The binder covered a helical surface of an Hpt domain-containing protein from Pseudomonas, where methionines and other nonpolar side chains lay among glutamines and acidic residues. It was a nanobody (VHH) of 126 residues.

Target sequence: MAGDIDLTSLEQLSRGDTASLQSLLQDLAASNEQDMARLMQLFTQHDVTGLADLAHRVKGGARIIKAQRLIQACEALESACAGLNSAVLTEAVDGLQQAMEQLEQQLAVNLI

Starting nanobody: QVQLVESGGGLVQAGGSLRLSCAASGRTFYLRATGWFRQAPGKEREIVGAIRLIGGRTYYADSVRGRVTISRDYAQNTVYLQMNSLKPEDTAVYYCAASSPGSRFWLETEDRVKYWGQGTQVTVSS

In silico complex, binder last:
């Protein structure tokens, strides 16, 4: 239904310029894709410290664009990385991937 | 730039079993799901099943449910299709396929597939 990000906030960041908004959306889409690939890499390597670092960095960006589902998924992964339960960790990684996929779809719909 | 290479096809008697392998190389960390399609002579290509690469959730088409299992070896970047209780109707070229980004049902239709293998023939004799 509605996407995770507030497009009004993105328009303010682009200063209302359509070309600047498109460039921002393209940069967000590229960054999101790279982060999804990095997530898979770190999960495959069992790099829990790397997973926590990625979640923290992605959360920072998600706060700027007000992507609440992505923020929540990042927080869940950070929490899971601090714990000792591998099933909880796997579920949190899967949840973050799903949130990134939702963002990917929202960005794609708004790109020309 | 992902290459998918199938192996394990061949001739098998009805009631038999076969395991297909799909080895992925290249930018494999961008893949979200991997699965299998098949195309019998004179028919359209159809999904057999798929697996999400994180979490390992699986989907199987009704025509094969209960007779096939999809699994993954992360270390070898390989996805397997174990087929049991094979029937002559399972005769087809089997293709490994990998997702397009954003697919909610992973590989629900061919237009969700970003990468295809070249296919491996499975022939089930009566």
């Amino acid at each position: 239904m509605a996407g995770d990000i507030d497009l009004t906030s993105l328009e303010q960041l682009s200063r209302g310029d359509t070309a600047s908004l498109q460039s921002l959306l393209q940069d967000l889409a590229a960054s999101n894709e790279q982060d999804m690939a990095r997530l898979m890499q770190l999960f495959t390597q069992h790099d829990v410290t790397g997973l926590a670092d990625l979640a923290h960095r992605v959360k920072g960006g998600a706060r700027i664009i007000k992507a609440q589902r992505l923020i929540q998924a990042c927080e869940a992964l950070e929490s899971a990385c601090a714990g000792l339960n591998s099933a909880v960790l796997t579920e949190a990684v899967d949840g973050l991937q799903q949130a990134m996929e939702q963002l990917e779809q929202q960005l794609a719909v708004n790109l020309i | 730039q992902v290459q998918l290479v199938e192996s394990g096809g061949g001739l098998v008697q009805a009631g038999g079993s076969l395991r297909l392998s799909c080895a992925a190389s290249g930018r494999t960390f961008y893949l979200r799901a991997t699965g299998w399609f098949r195309q019998a002579p004179g028919k359209e290509r159809e999904i057999v099943g798929a697996i999400r690469l994180i979490g390992g959730r699986t989907y199987y088409a009704d025509s094969v449910r209960g007779r096939v299992t999809i699994s993954r070896d992360y270390a070898q970047n390989t996805v397997y299709l174990q087929m049991n209780s094979l029937k002559p109707e399972d005769t087809a070229v089997y293709y490994c396929a990998a997702s397009s980004p954003g697919s909610r049902f992973w590989l629900e239709t061919e237009d969700r597939v970003k990468y295809w293998g070249q296919g491996t023939q499975v022939t089930v004799s009566s």

All structures and outcomes here were computed, and none was checked by experiment. Residues were numbered sequentially along each chain, not by an antibody scheme. Each step mutated the parent, the best nanobody found up to that point.

Step 1 introduced F29->Y and A33->S in CDR1 and F105->L in CDR3. The old residues had no assignable contacts, because the starting nanobody could not be placed reliably. The step was computed to be favorable and supplied the new parent. Y29 lay against target A37, M40 and Q41, while S33 and L105 made no lasting contact. A ring with a polar tip plausibly suited this partly polar patch, although no mutation was tested alone.

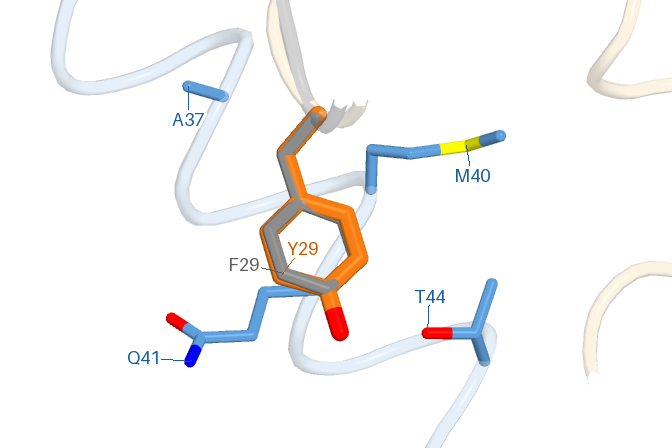
F29->Y beside target A37, M40, Q41 and T44, with the old side chain gray, the new one orange and target residues blue. Only one of the repeated predictions is pictured each time, with dashes for its possible hydrogen bonds; the text follows the consensus of the predictions, so the two can differ.

Step 2 combined T28->I in CDR1 with R104->S and W106->M in CDR3. Of the old residues, only R104 reached the target, grazing Q105. This set was computed to be favorable and was carried forward. S104 brushed target E101, and I28 and M106 had no consistent partner. These sparse contacts did not explain the gain.

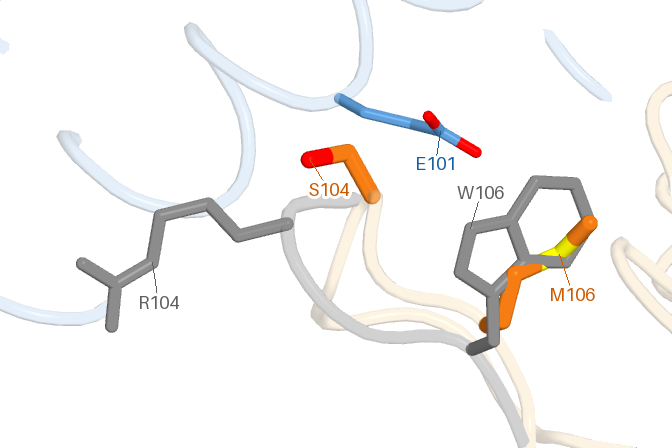
R104->S and W106->M near target E101, with the old binder superposed on the new pose.

Step 3 made L53->F in CDR2, with P101->E and S104->T in CDR3. L53 had rested on target M40, P101 had grazed target E33 and E104, and S104 had brushed target E101. The result was computed to be unfavorable, so the parent stayed. F53 reached both M40 and T44, T104 still brushed the same glutamate, and the binder's new E101 had no stable contact. Placing a negative charge near acidic residues may have outweighed the added packing.

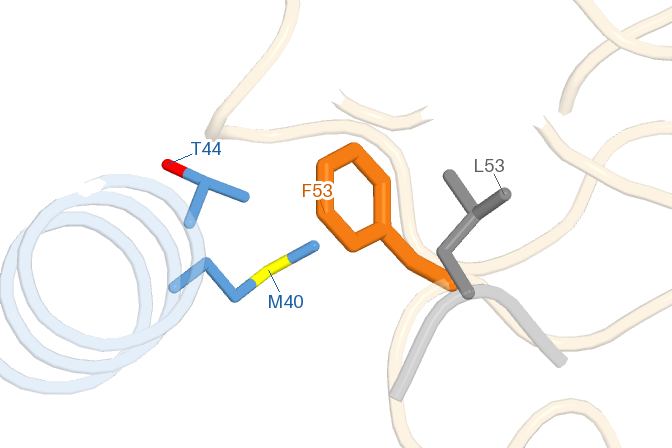
L53->F beside target M40 and T44.

In step 4, Y30->M and L31->D in CDR1 accompanied P101->D. Y30 had packed against target E33 and A37, L31 had lightly touched M40, and P101 had lain at the edge of E33 and E104. The combination was computed to be strongly unfavorable, and no reliable pose remained. Likely costs included the lost ring and two added carboxylates, one near a nonpolar methionine and the other near like charges.

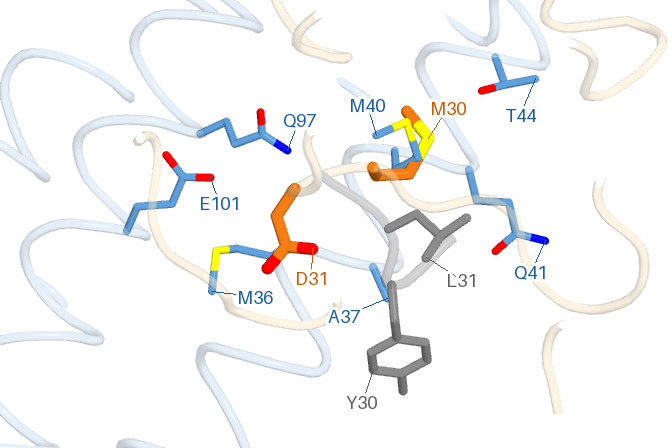
Y30->M and L31->D superposed on the parent's pose, near target M36, A37, M40 and Q41.

Step 5 brought together R32->F in CDR1 and G102->L and S104->D in CDR3. R32 had packed on target M36 and formed salt bridges with E101 and E104. The G102 backbone had hydrogen-bonded to target E104, and S104 had grazed E101. These mutations were computed to be highly unfavorable, leaving the placement uncertain. Phenylalanine could not replace arginine's charge pairing, and leucine may have disturbed a backbone shape that glycine allowed.

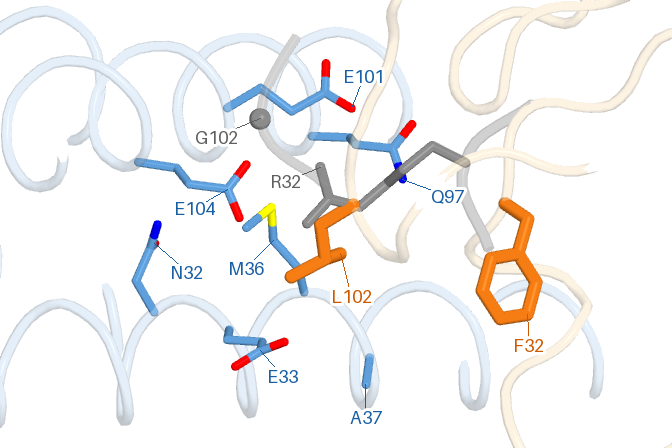
R32->F and G102->L superposed on the parent's pose, near target M36, E101 and E104.

Step 6 tested I28->V and Y30->S in CDR1 and R112->D in CDR3. Only Y30 had a regular contact, on target E33 and A37. The variant was computed to be markedly unfavorable and could not be positioned with confidence. Serine was probably too small to cover the tyrosine's patch, though the charge reversal at binder position 112 could also have mattered.

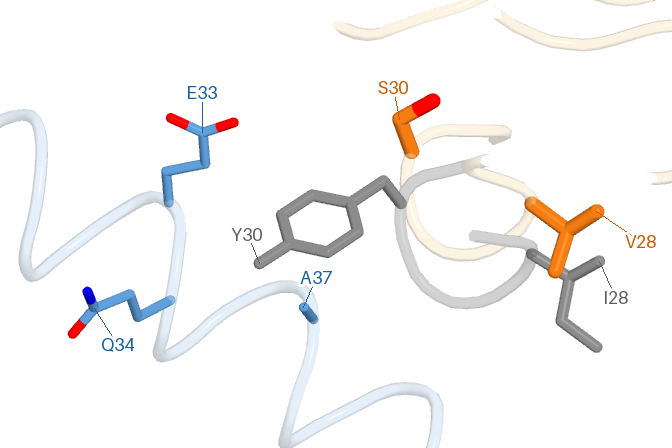
Y30->S and I28->V with target E33, Q34 and A37.

Step 7 joined R32->F to G55->Y in CDR2 and S103->Y in CDR3. R32 had engaged target M36, E101 and E104, whereas G55 had skimmed T90 and D94, and S103 had skimmed Q105. The outcome was computed to be strongly unfavorable, with no dependable model of the complex. Besides removing salt bridges, the step put large rings where small residues had approached the target, possibly crowding the interface.

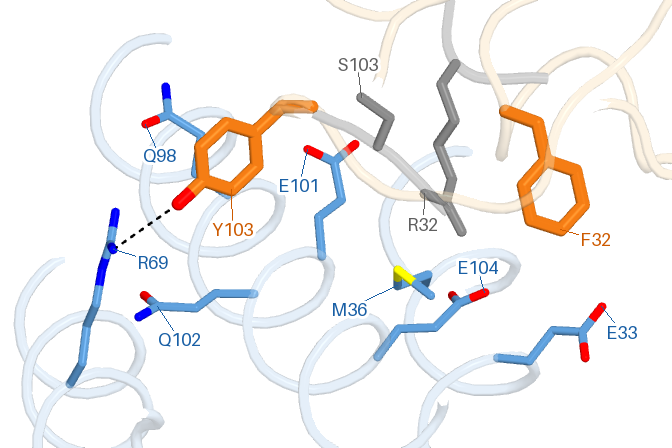
R32->F and S103->Y with target residues including M36, Q98, E101 and E104.

Step 8 altered CDR2 through R52->Y and G55->R. R52 had made a hydrogen bond to target Q97 and a salt bridge to E101, and G55 had lain just within reach of T90 and D94. The pair was computed to be very unfavorable, and the pose became indeterminate. The loop's net charge was unchanged, which suggested that the arginine's exact position, or the glycine's small size, mattered more than charge alone.

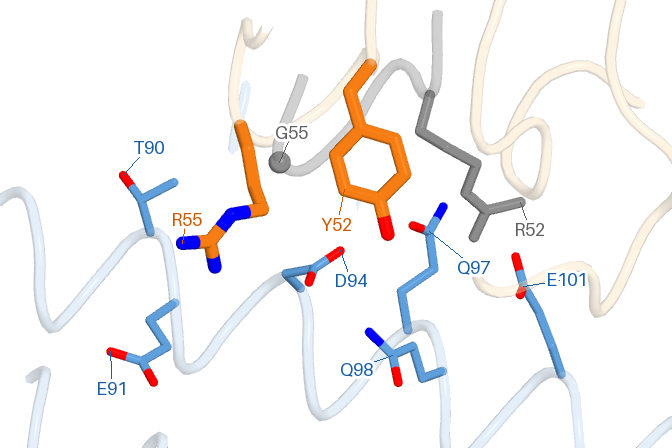
G55->R and R52->Y with target T90, D94, Q97 and E101.

Step 9 comprised R32->Y, G55->P and G102->S. In the parent, R32 had met target M36, E101 and E104, G55 had grazed T90 and D94, and G102 had bonded to E104 through its backbone. Together they were computed to be heavily unfavorable, and no trustworthy pose emerged. Tyrosine offered a hydroxyl but no positive charge, and replacing both glycines may have restricted the loops.

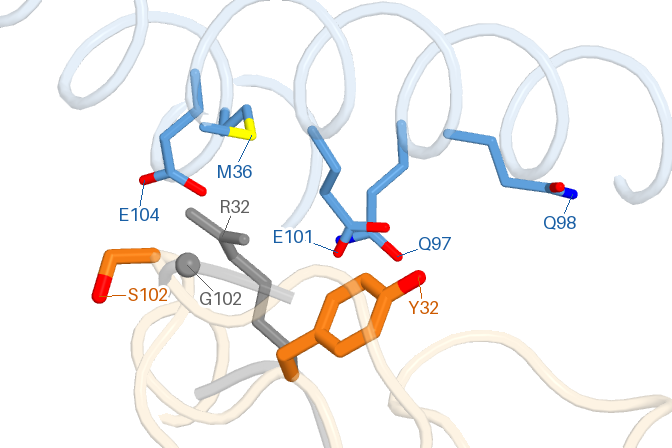
R32->Y and G102->S superposed on the parent's pose, near target M36, E101 and E104.

Step 10 made I54->H and R57->Q in CDR2. I54 had nestled among target M40, F43, V93, D94 and Q97, and R57 had formed a salt bridge with D94. The change was computed to be strongly unfavorable, with the binder no longer reliably placed. A polar imidazole probably fitted this largely hydrophobic site poorly, while neutral glutamine gave up the ion pair.

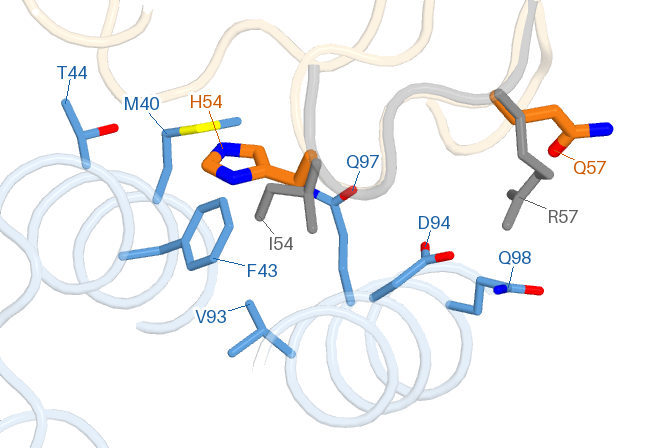
I54->H and R57->Q superposed on the parent's pose, near target M40, F43, V93 and D94.

In step 11, the mutations were Y30->W, L31->T and I54->T. Y30 had covered target E33 and A37, L31 had brushed M40, and I54 had occupied the site around M40, F43 and V93. This trio was computed to be severely unfavorable and yielded no credible pose. Threonine kept isoleucine's branching with less nonpolar bulk, perhaps underfilling the site, and tryptophan may have been too broad for the tyrosine's place.

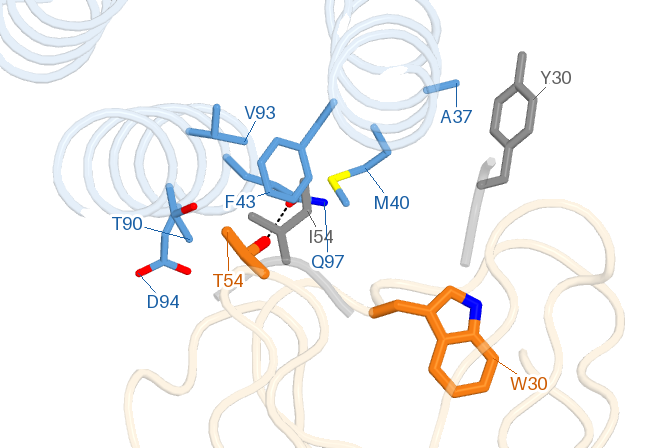
I54->T and Y30->W with target residues including A37, M40, F43 and V93.

Step 12 paired Y30->D with P101->A. The tyrosine had packed on target E33 and A37, and the proline had lightly touched E33 and E104. The pairing was computed to be strongly unfavorable, although a pose persisted. D30 only grazed A37, A101 kept the proline's faint contacts, and the binder's R32 lost its salt bridge to target E104. Aspartate probably gave too little packing surface and may have been repelled by target E33.

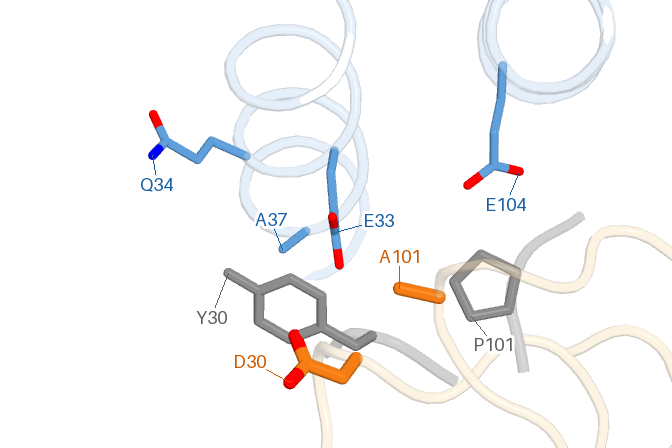
Y30->D and P101->A with target E33, Q34, A37 and E104.

Step 13 combined Y30->D with L53->A and S104->G. Y30 had lain on target E33 and A37, L53 on M40, and S104 marginally against E101. The variant was computed to be very unfavorable. D30 again made only a glancing contact with A37, while A53 and G104 retained their predecessors' partners. The recurring loss of packing pointed to the binder's Y30, though the smaller side chain at position 53 may have contributed.

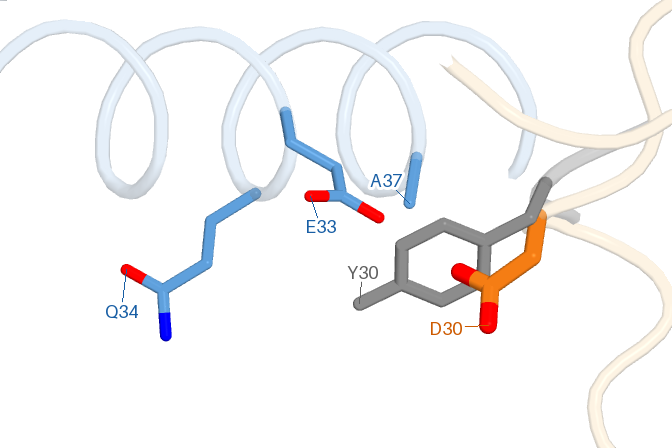
Y30->D beside target E33, Q34 and A37.

Step 14 applied I54->Y, R57->N and S104->R. I54 had packed against target M40, F43, V93, D94 and Q97, R57 had paired with D94, and S104 had skimmed E101. The set was computed to be markedly unfavorable, and the complex could not be modelled with confidence. Tyrosine, like histidine and threonine, may have been a poor match for a site suited to a compact aliphatic group. The R57 salt bridge was also forfeited.

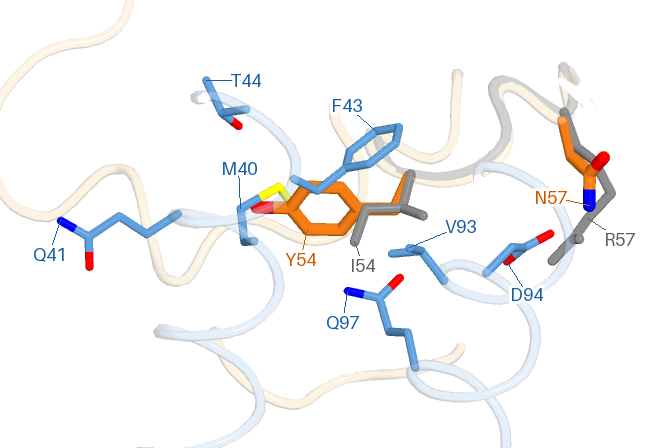
I54->Y and R57->N superposed on the parent's pose, near target M40, F43, V93 and D94.

Step 15 introduced L53->W in CDR2 and S100->G in CDR3. L53 had rested on target M40, and S100 had no regular partner. The pair was computed to be favorable, and this variant became the parent. W53 stayed on M40, G100 made no lasting contact, and the binder's L105 gained packing on target Q97 and Q98. The binder's R32 and R52 both lost their salt bridges to target E101, with R52 now pairing with D94. The indole may have covered the methionine better, or glycine may have let CDR3 settle closer, but their effects were not separated.

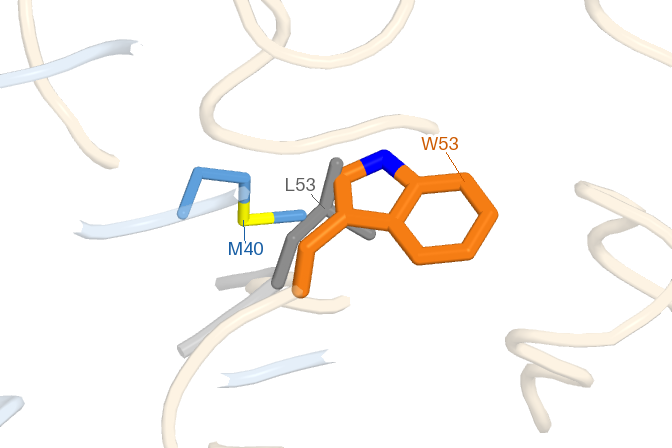
L53->W beside target M40.

Step 16 made Y29->D, Y30->F and R52->E. Y29 had packed on target A37, M40 and Q41, and Y30 on E33 and A37. R52 had held D94 by a salt bridge and Q97 by a hydrogen bond. The outcome was computed to be strongly unfavorable, with no secure placement. Losing a packing ring and reversing a charge opposite an aspartate were plausible causes, so little could be inferred about the milder Y30->F.

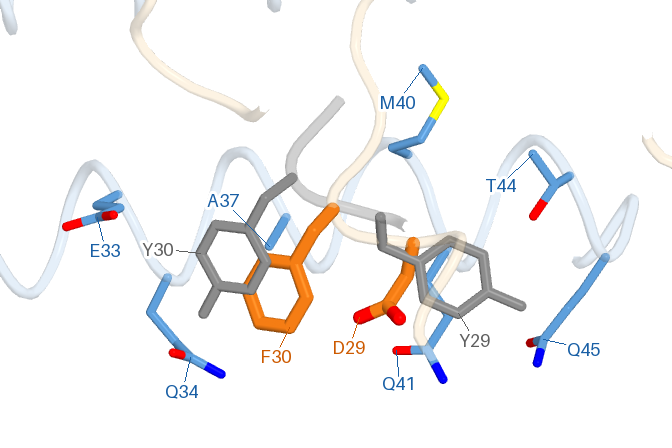
Y29->D and Y30->F with target residues including E33, A37, M40 and Q41.

Step 17 combined R32->F, G55->Y and G102->D. R32 had packed on target M36 and paired with E104, G55 had grazed T90, and the G102 backbone had bonded to E104. These mutations were computed to be highly unfavorable, and the pose was again unresolved. Removing a positive charge and adding a negative one beside the same glutamate probably turned attraction into repulsion.

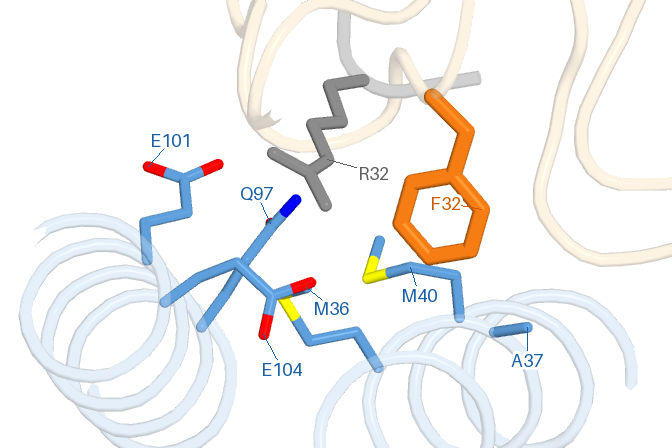
R32->F with target residues including M36, E101 and E104.

The best design overall came from step 15 and carried T28->I, F29->Y, A33->S, L53->W, S100->G, R104->S, F105->L and W106->M. It was computed to be far more favorable than the start, with a confidently predicted interface.

Final nanobody: QVQLVESGGGLVQAGGSLRLSCAASGRIYYLRSTGWFRQAPGKEREIVGAIRWIGGRTYYADSVRGRVTISRDYAQNTVYLQMNSLKPEDTAVYYCAASGPGSSLMLETEDRVKYWGQGTQVTVSS

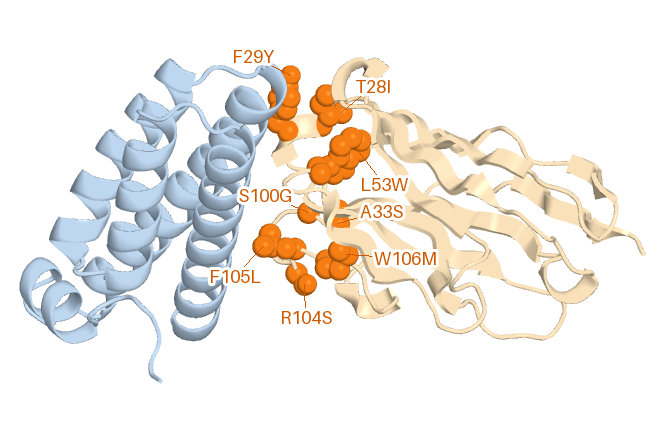
The final complex, with the target pale blue, the binder pale orange and side chains that differ from the start as orange spheres.

On this target, the predictions favored nonpolar packing around M40, flanked by arginines facing acidic residues. In the binder, that meant a compact aliphatic I54 against target M40, F43 and V93, W53 on M40, and tyrosines at 29 and 30 spanning target E33, A37, M40 and Q41. Framework Y74, never varied, added packing on target F43 and T44. The binder's R32 lay on target M36 and paired with E104, while R52 engaged D94 and Q97. In CDR3, P101 packed on target E33, G102 offered its backbone to E104, and L105 covered Q97, Q98 and E101.

The predictions disfavored variants that added carboxylates near the acidic surface, removed the interface arginines, or replaced the binder's Y30, I54, G55 or G102. Because every step changed several residues, these preferences were inferred from combinations and were not established for any single position.